# Designing a minibinder against a Beauveria cupin protein

Our target is a cupin type-2 domain-containing protein from Beauveria.

Target sequence: MSTSIPESFKDIADTWAPHLVADVNGQHVKIAKIDGSFVFHSHPDSDELFYVLSGRMTIEFEDREAISMEAGDMYVVRRGVRHCPVADDAQIMLIEAANTINTGDAPVSERTRKVGTRFSRIA

Starting minibinder: MLKGLSPEKIRKIERLGRSFRRIAQLVLRRLKRNPGSLSPQQIRNYRQPLEEILEKIREVIAQ

This is the structural model for those sequences.
């Protein structure tokens, strides 16, 4: 049975809460609803792919120009690069190493999400 | 314009200023949509990236 990403989003109420939908060769495929701004963070040891499924997002950077993305666009944030995703009600897919903590090197906060039993595991 | 800064530092500050403005405009749009609706958590979430941008600008000026 295949997984419907549109149907999977119907079970997601929270924003900034990555949900695991697949594990491929030790990489996690996650989905999230995003709205507002996240926090600036980096992932020292792994890259992170963003893919916009609906709406638009911007990835803000400390050291380079922001990247604006529409549905269908993807972008890979390389390890060590400080970034902050920003959106007005968007749905995205993330591809990243299985041990990735969503807030990365930022202090642990309410934005830091633990991996759930059904959709995702963050810590 | 800031005096005594190299053209490269000025460009960096301008880029950071654009980022600050984009995040601030998102906050304004949210307030227009739902006046008085920001929770303490939402306020903290918007403050953190803005404060980091300001700190980065401070670092550029201090160099």

Every structure and outcome we discuss is a computer's prediction, and none comes from the bench.

## Trial 1: I23Q and N45Y

We begin with a pair of binder mutations, I23Q in helix 1 and N45Y in helix 2. What they do, basically, is sharply reduce predicted binding compared with the parent, our best design so far. In that parent, I23 grazes the target's S37 and V86, and N45 rests against its R111. The variant cannot be placed on the target reliably. A polar glutamine may be unwelcome beside valine, or tyrosine may be too bulky, but we cannot separate the effects. We keep neither.

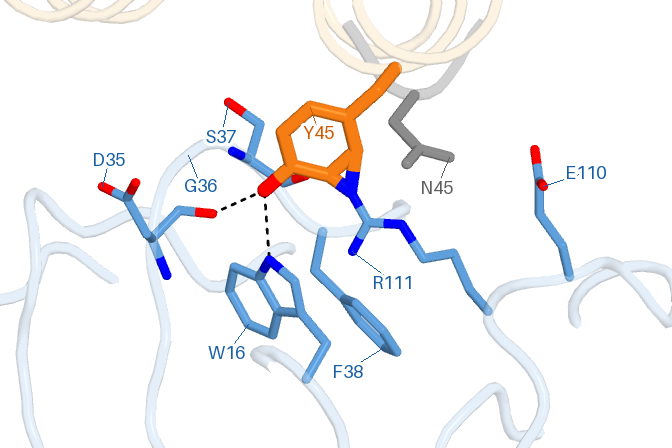
N45Y, with the old side chain in gray, the new one in orange, and target residues including S37, F38 and R111 in blue. The close-ups each come from a single predicted structure, whose polar contacts are dashed; the text counts only contacts that most of the models share.

## Trial 2: P40E

If we introduce P40E, the verdict for predicted binding is essentially no change. Neither proline nor glutamate at this helix 2 position makes lasting contact with the target, which probably explains the indifference. The parent stays.

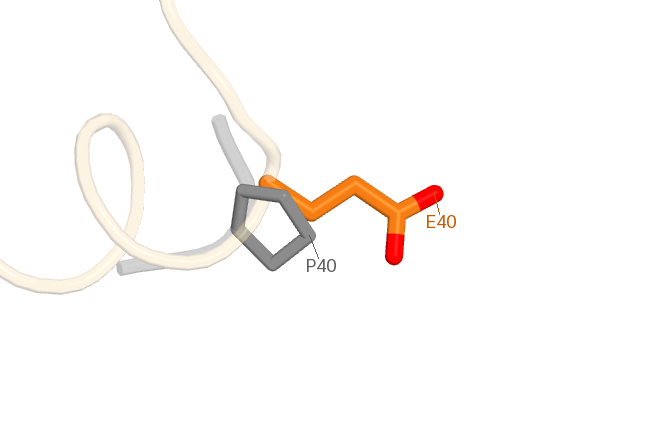
P40E on the binder, with no target residue near enough to draw.

## Trial 3: I23V

Relative to the parent, I23V gives a roughly equivalent binder in the prediction. The smaller valine lies against target E60, where isoleucine brushes S37 and V86, and binder R15 gains a hydrogen bond to the backbone of target E62. A smaller hydrophobic residue seems acceptable here, but it offers no clear advantage, so I23 remains.

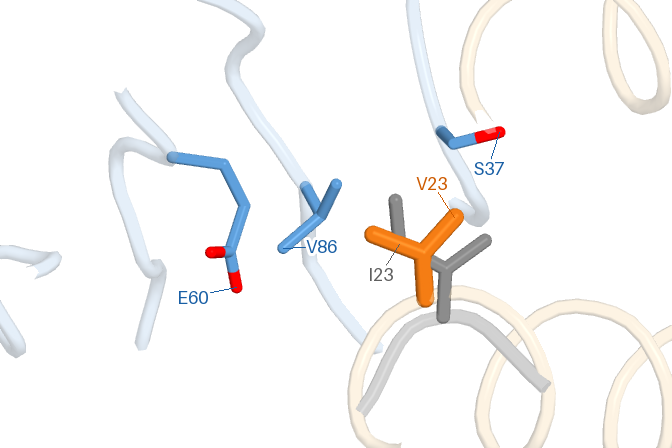
I23V beside target residues S37, E60 and V86.

## Trial 4: E52L

When E52L goes into helix 2, predicted binding holds steady. The glutamate has mixed company on the target: it touches F40 and forms a salt bridge with R82, but sits near the negative E62. Leucine keeps the F40 contact and drops both attraction and repulsion, while binder Q48 gains a hydrogen bond to the F40 backbone. These changes may simply cancel. We leave the parent alone.

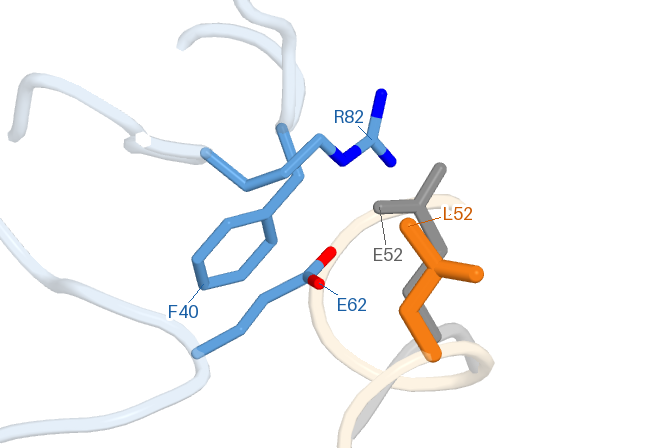
E52L among target residues F40, E62 and R82.

## Trial 5: R22V

What R22V does is reduce predicted binding. This helix 1 arginine forms a salt bridge with E60, on a strand of the target. Valine is short and uncharged, so it cannot do that job, and the variant has no dependable bound arrangement. We can infer that the charge pair helps position the helix, and we keep R22.

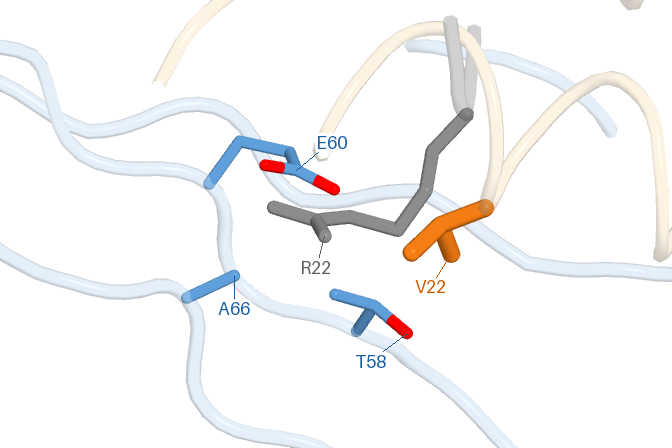
R22V with target residues T58, E60 and A66.

## Trial 6: R22I and L26Q

If R22I and L26Q enter helix 1 together, the computed verdict is severe impairment. Again we remove the partner of target E60. We also put a polar amide where leucine nestles against target G36, V86, A87 and D88. Either change could hurt, and with the variant's placement uncertain, we cannot divide the blame. Both are dropped.

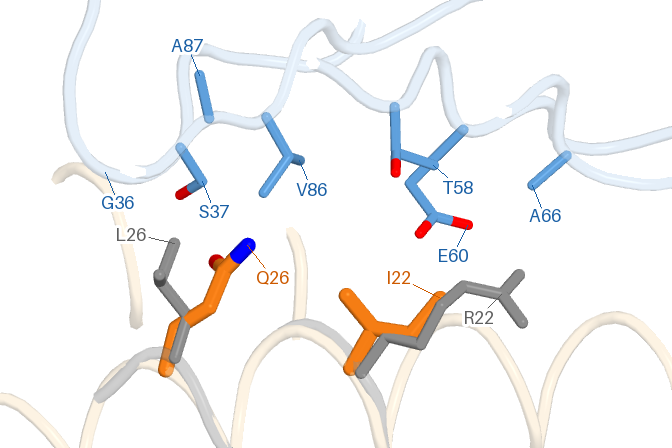
L26Q and R22I laid onto the parent's pose, near target residues including G36, E60, V86 and A87.

## Trial 7: P49A

Relative to the parent, P49A makes a better predicted binder. Proline, in helix 2, leans on target F40, whereas alanine sits lightly among S37, F38, F40 and C84. Now notice the binder neighbours: N45 gains a hydrogen bond to the backbone of target S37, and E52 gains one to the backbone of F40. E52 also escapes its close approach to target E62, although binder R29 loses its salt bridge to target D88.

Proline tends to distort helices and alanine favors them, so a plausible reading is that the helix settles more comfortably against this target loop. The P49A design becomes our parent.

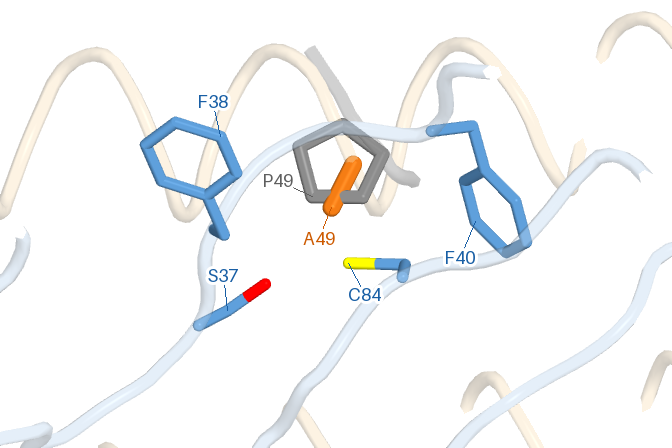
P49A with target residues S37, F38, F40 and C84.

## Trial 8: N45L

When N45L is introduced into this parent, predicted binding declines steeply. Asparagine touches target F38 and R111, and hydrogen bonds to both R111 and the S37 backbone. Leucine only skims S37, F38 and V39. It is similar in size, but its side chain cannot hydrogen bond, which suggests that the polar amide is what matters here. We keep N45.

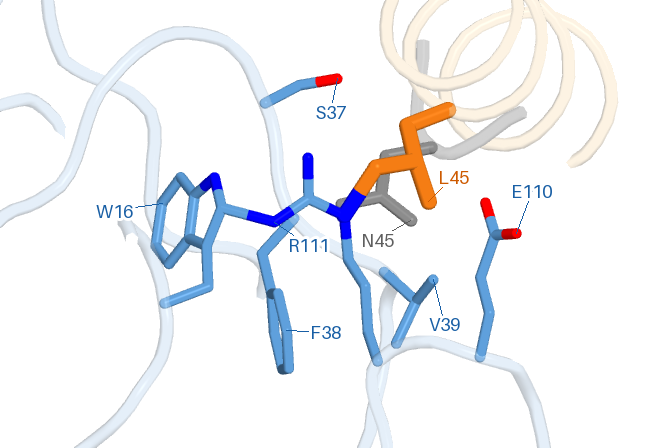
N45L near target residues including S37, F38, V39 and R111.

## Trial 9: Y46H

What Y46H does, basically, is leave predicted binding as it is. This helix 2 tyrosine lies against target G36 and S37. Histidine preserves those contacts and adds hydrogen bonds to S37 through its side chain and backbone. Why no benefit? Perhaps the new bonds only repay the cost of taking polar groups out of water. The parent keeps its tyrosine.

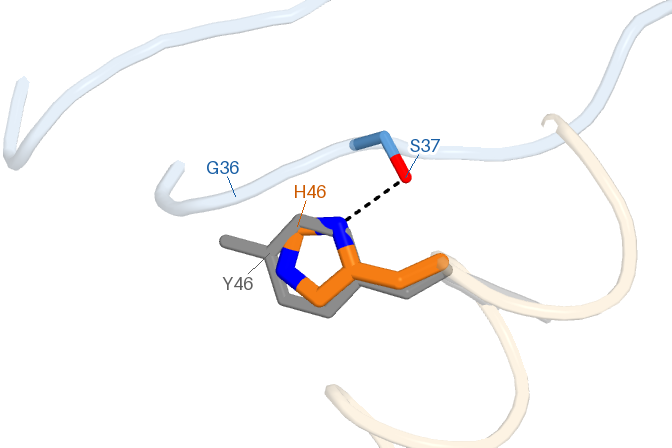
Y46H beside target residues G36 and S37.

## Trial 10: R22L

If we introduce R22L, the verdict is a large loss of predicted binding. The salt bridge to target E60 is no longer possible, and no trustworthy complex emerges. Leucine suits helices better than valine or isoleucine, so the likelier common problem is the loss of arginine's charge and reach. R22 stays.

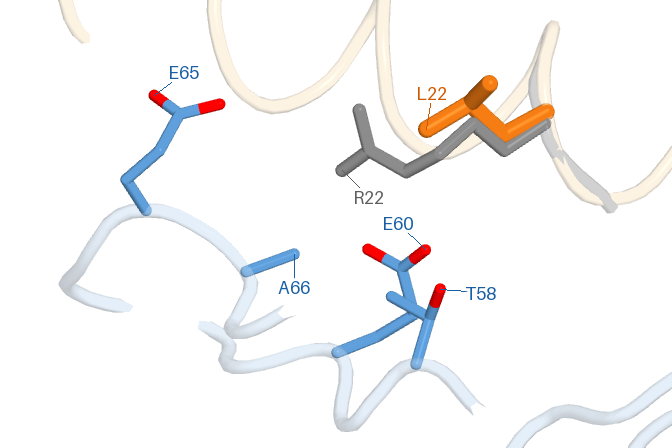
R22L laid onto the parent's pose, with target residues T58, E60, E65 and A66.

## Trial 11: R30K

Relative to the parent, R30K is predicted to bind better. Arginine at this helix 1 position pairs with target D35. Lysine keeps that salt bridge and also settles against target D88, pairing with it too. The charge is unchanged, so the benefit probably comes from shape: lysine's compact tip may fit better between aspartates on separate loops. We carry R30K forward alongside P49A.

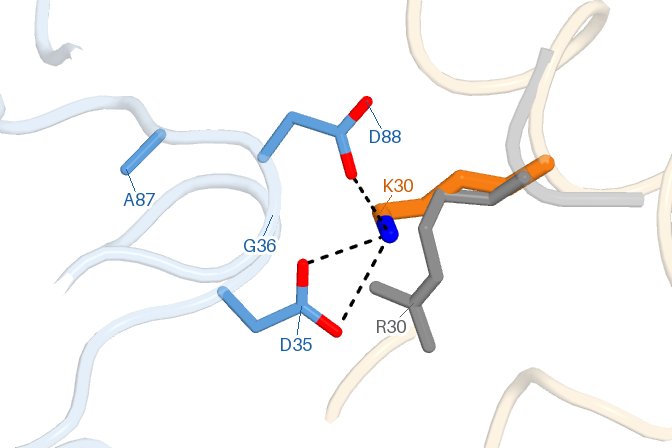
R30K with target residues D35, G36, A87 and D88.

## Trial 12: Y46W

When Y46W enters the parent, modelled binding declines. Tyrosine covers target G36 and S37, but tryptophan retains only G36. Elsewhere, binder L16 meets target E62 and binder I23 meets target E60, without making up the difference. The larger ring may fit this loop poorly, and we do not keep it.

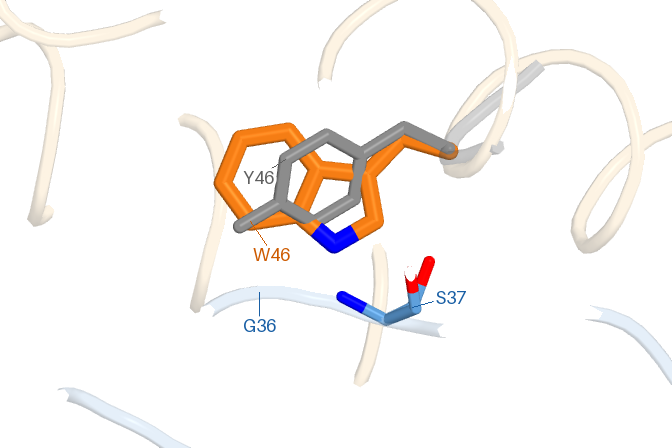
Y46W beside target residues G36 and S37.

## Trial 13: R29Y and R44N

What R29Y and R44N do together is leave predicted binding about where it is. In the current parent, R29 on helix 1 again pairs with target D88, and R44 on helix 2 pairs with target E110. Tyrosine merely grazes D88, and asparagine finds no steady partner. Binder L26 also loses touch with D88, while binder R15 gains a hydrogen bond to the backbone of target D63.

These salt bridges appear dispensable, perhaps in part because binder K30 already serves D88. The parent is unchanged.

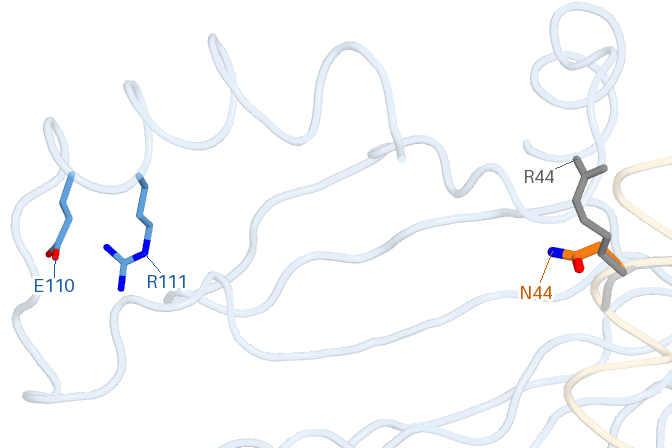
R44N with target residues E110 and R111.

## Trial 14: Y46F

If Y46F is introduced, the computed verdict is no real change. Phenylalanine still rests on target G36 and S37, and its backbone hydrogen bonds to S37. Binder L16 and K56 also pick up contact with target E62. In this parent, the ring seems sufficient without tyrosine's hydroxyl. With no clear gain, we retain Y46.

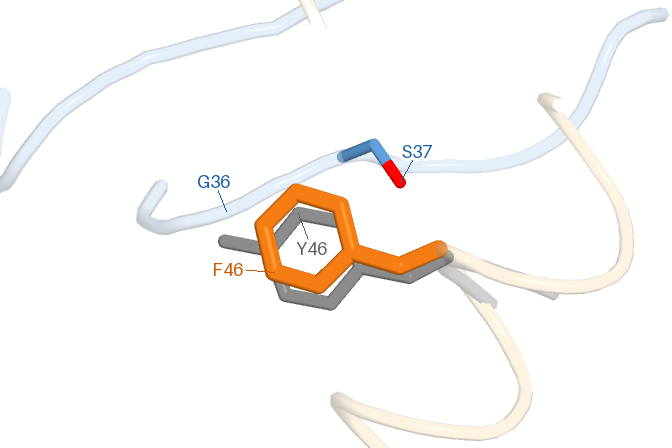
Y46F beside target residues G36 and S37.

## Trial 15: R29K and I53M

Relative to the parent, R29K with I53M makes a poorer predicted binder. Yet lysine preserves the salt bridge to target D88, and methionine, on helix 2, touches target F40 as isoleucine does. The contacts do not explain this result, and neither mutation is tested alone. We discard both.

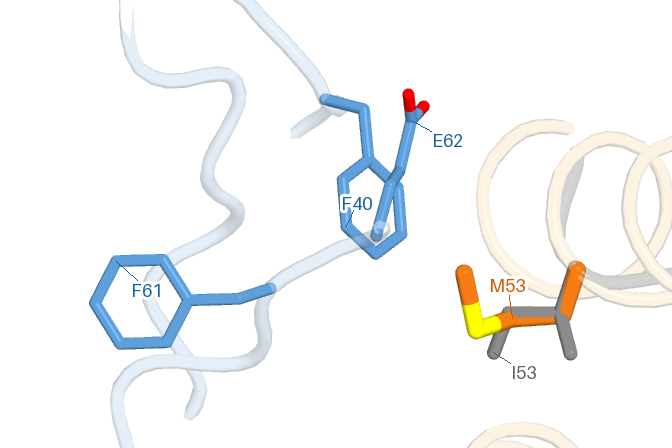
I53M with target residues F40, F61 and E62.

## Trial 16: R44A and E52D

When R44A and E52D go into helix 2, predicted binding improves. Alanine gives up the salt bridge to target E110 and just brushes R111. Aspartate stays against target F40, loses glutamate's hydrogen bond to that residue's backbone, and forms a salt bridge with target R82 that the parent lacks, despite approaching the negative E62. Binder L16 gains contact with E62, while binder Q48 loses a hydrogen bond to R111.

The shorter acid may suit R82, and removing arginine may ease repulsion near R111, but we cannot credit either mutation separately. Both join the parent.

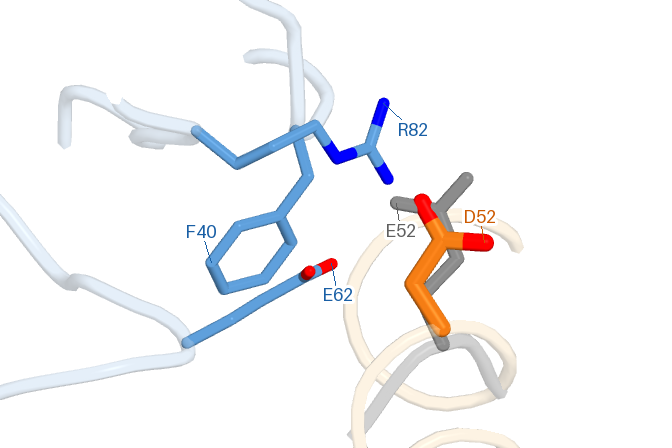
E52D among target residues F40, E62 and R82.

## Trial 17: Y46F

What Y46F does in this parent is greatly reduce predicted binding. Tyrosine still lies on target G36 and S37, but the phenylalanine variant finds no convincing position on the target. Remember that the same mutation is neutral in trial 14. The contacts do not reveal why, though the difference suggests that tolerance here depends on position 44, position 52 or both. We keep Y46.

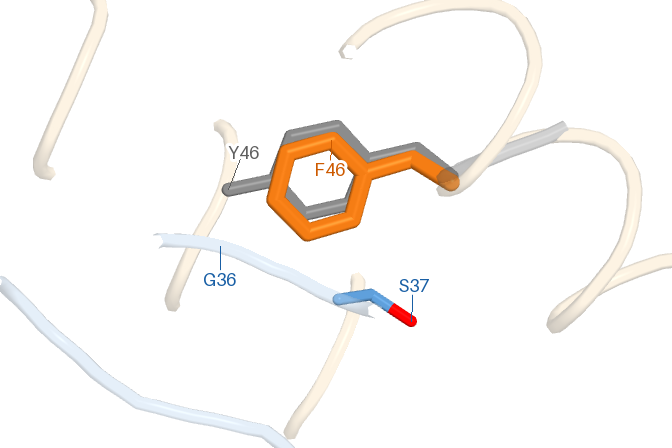
Y46F laid onto the parent's pose, with target residues G36 and S37.

## What this target wants from a binder

Our best design comes from trial 16 and carries R30K, R44A, P49A and E52D. It is predicted to bind far better than the starting design, with a confidently modelled interface.

Final sequence: MLKGLSPEKIRKIERLGRSFRRIAQLVLRKLKRNPGSLSPQQIANYRQALEDILEKIREVIAQ

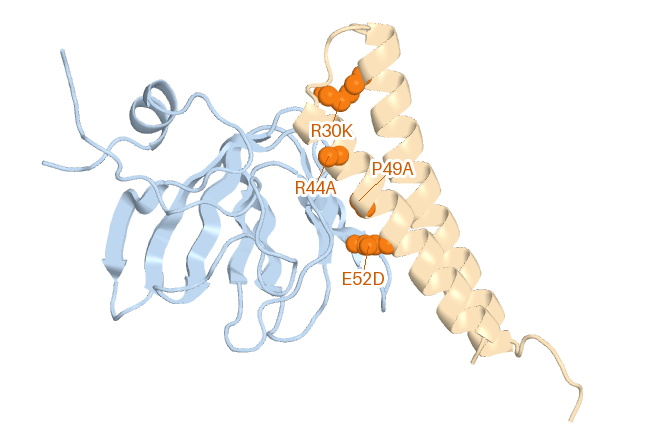
The whole final complex, with the target in pale blue, the binder in pale orange, and side chains that differ from the start as orange spheres.

So what should you take away? On helix 1, the predictions favor positive side chains facing the target's acids. Binder R18 pairs with target E65, R22 with E60 and E65, K30 with D35 and D88, and R33 with D88. The evidence is strongest for arginine at 22 and lysine at 30. Among these charges, binder S19 hydrogen bonds to target E60 and R15 to the backbone of E62 and R64, while the hydrophobic I23 and L26 rest on target V86 and G36, respectively.

On helix 2, the predictions favor a close fit to the target loop from G36 to F40. That means a hydrogen-bonding asparagine at 45, tyrosine at 46, and a small alanine at 49, with I53 also against target F40. Aspartate at 52, facing target R82, is favored in combination with alanine at 44.

The predictions argue against hydrophobic replacements at binder positions 22 and 45, and against tryptophan at 46. They also caution us against assuming that an extra contact brings a gain, or that a mutation tolerated in one parent will be tolerated in the next.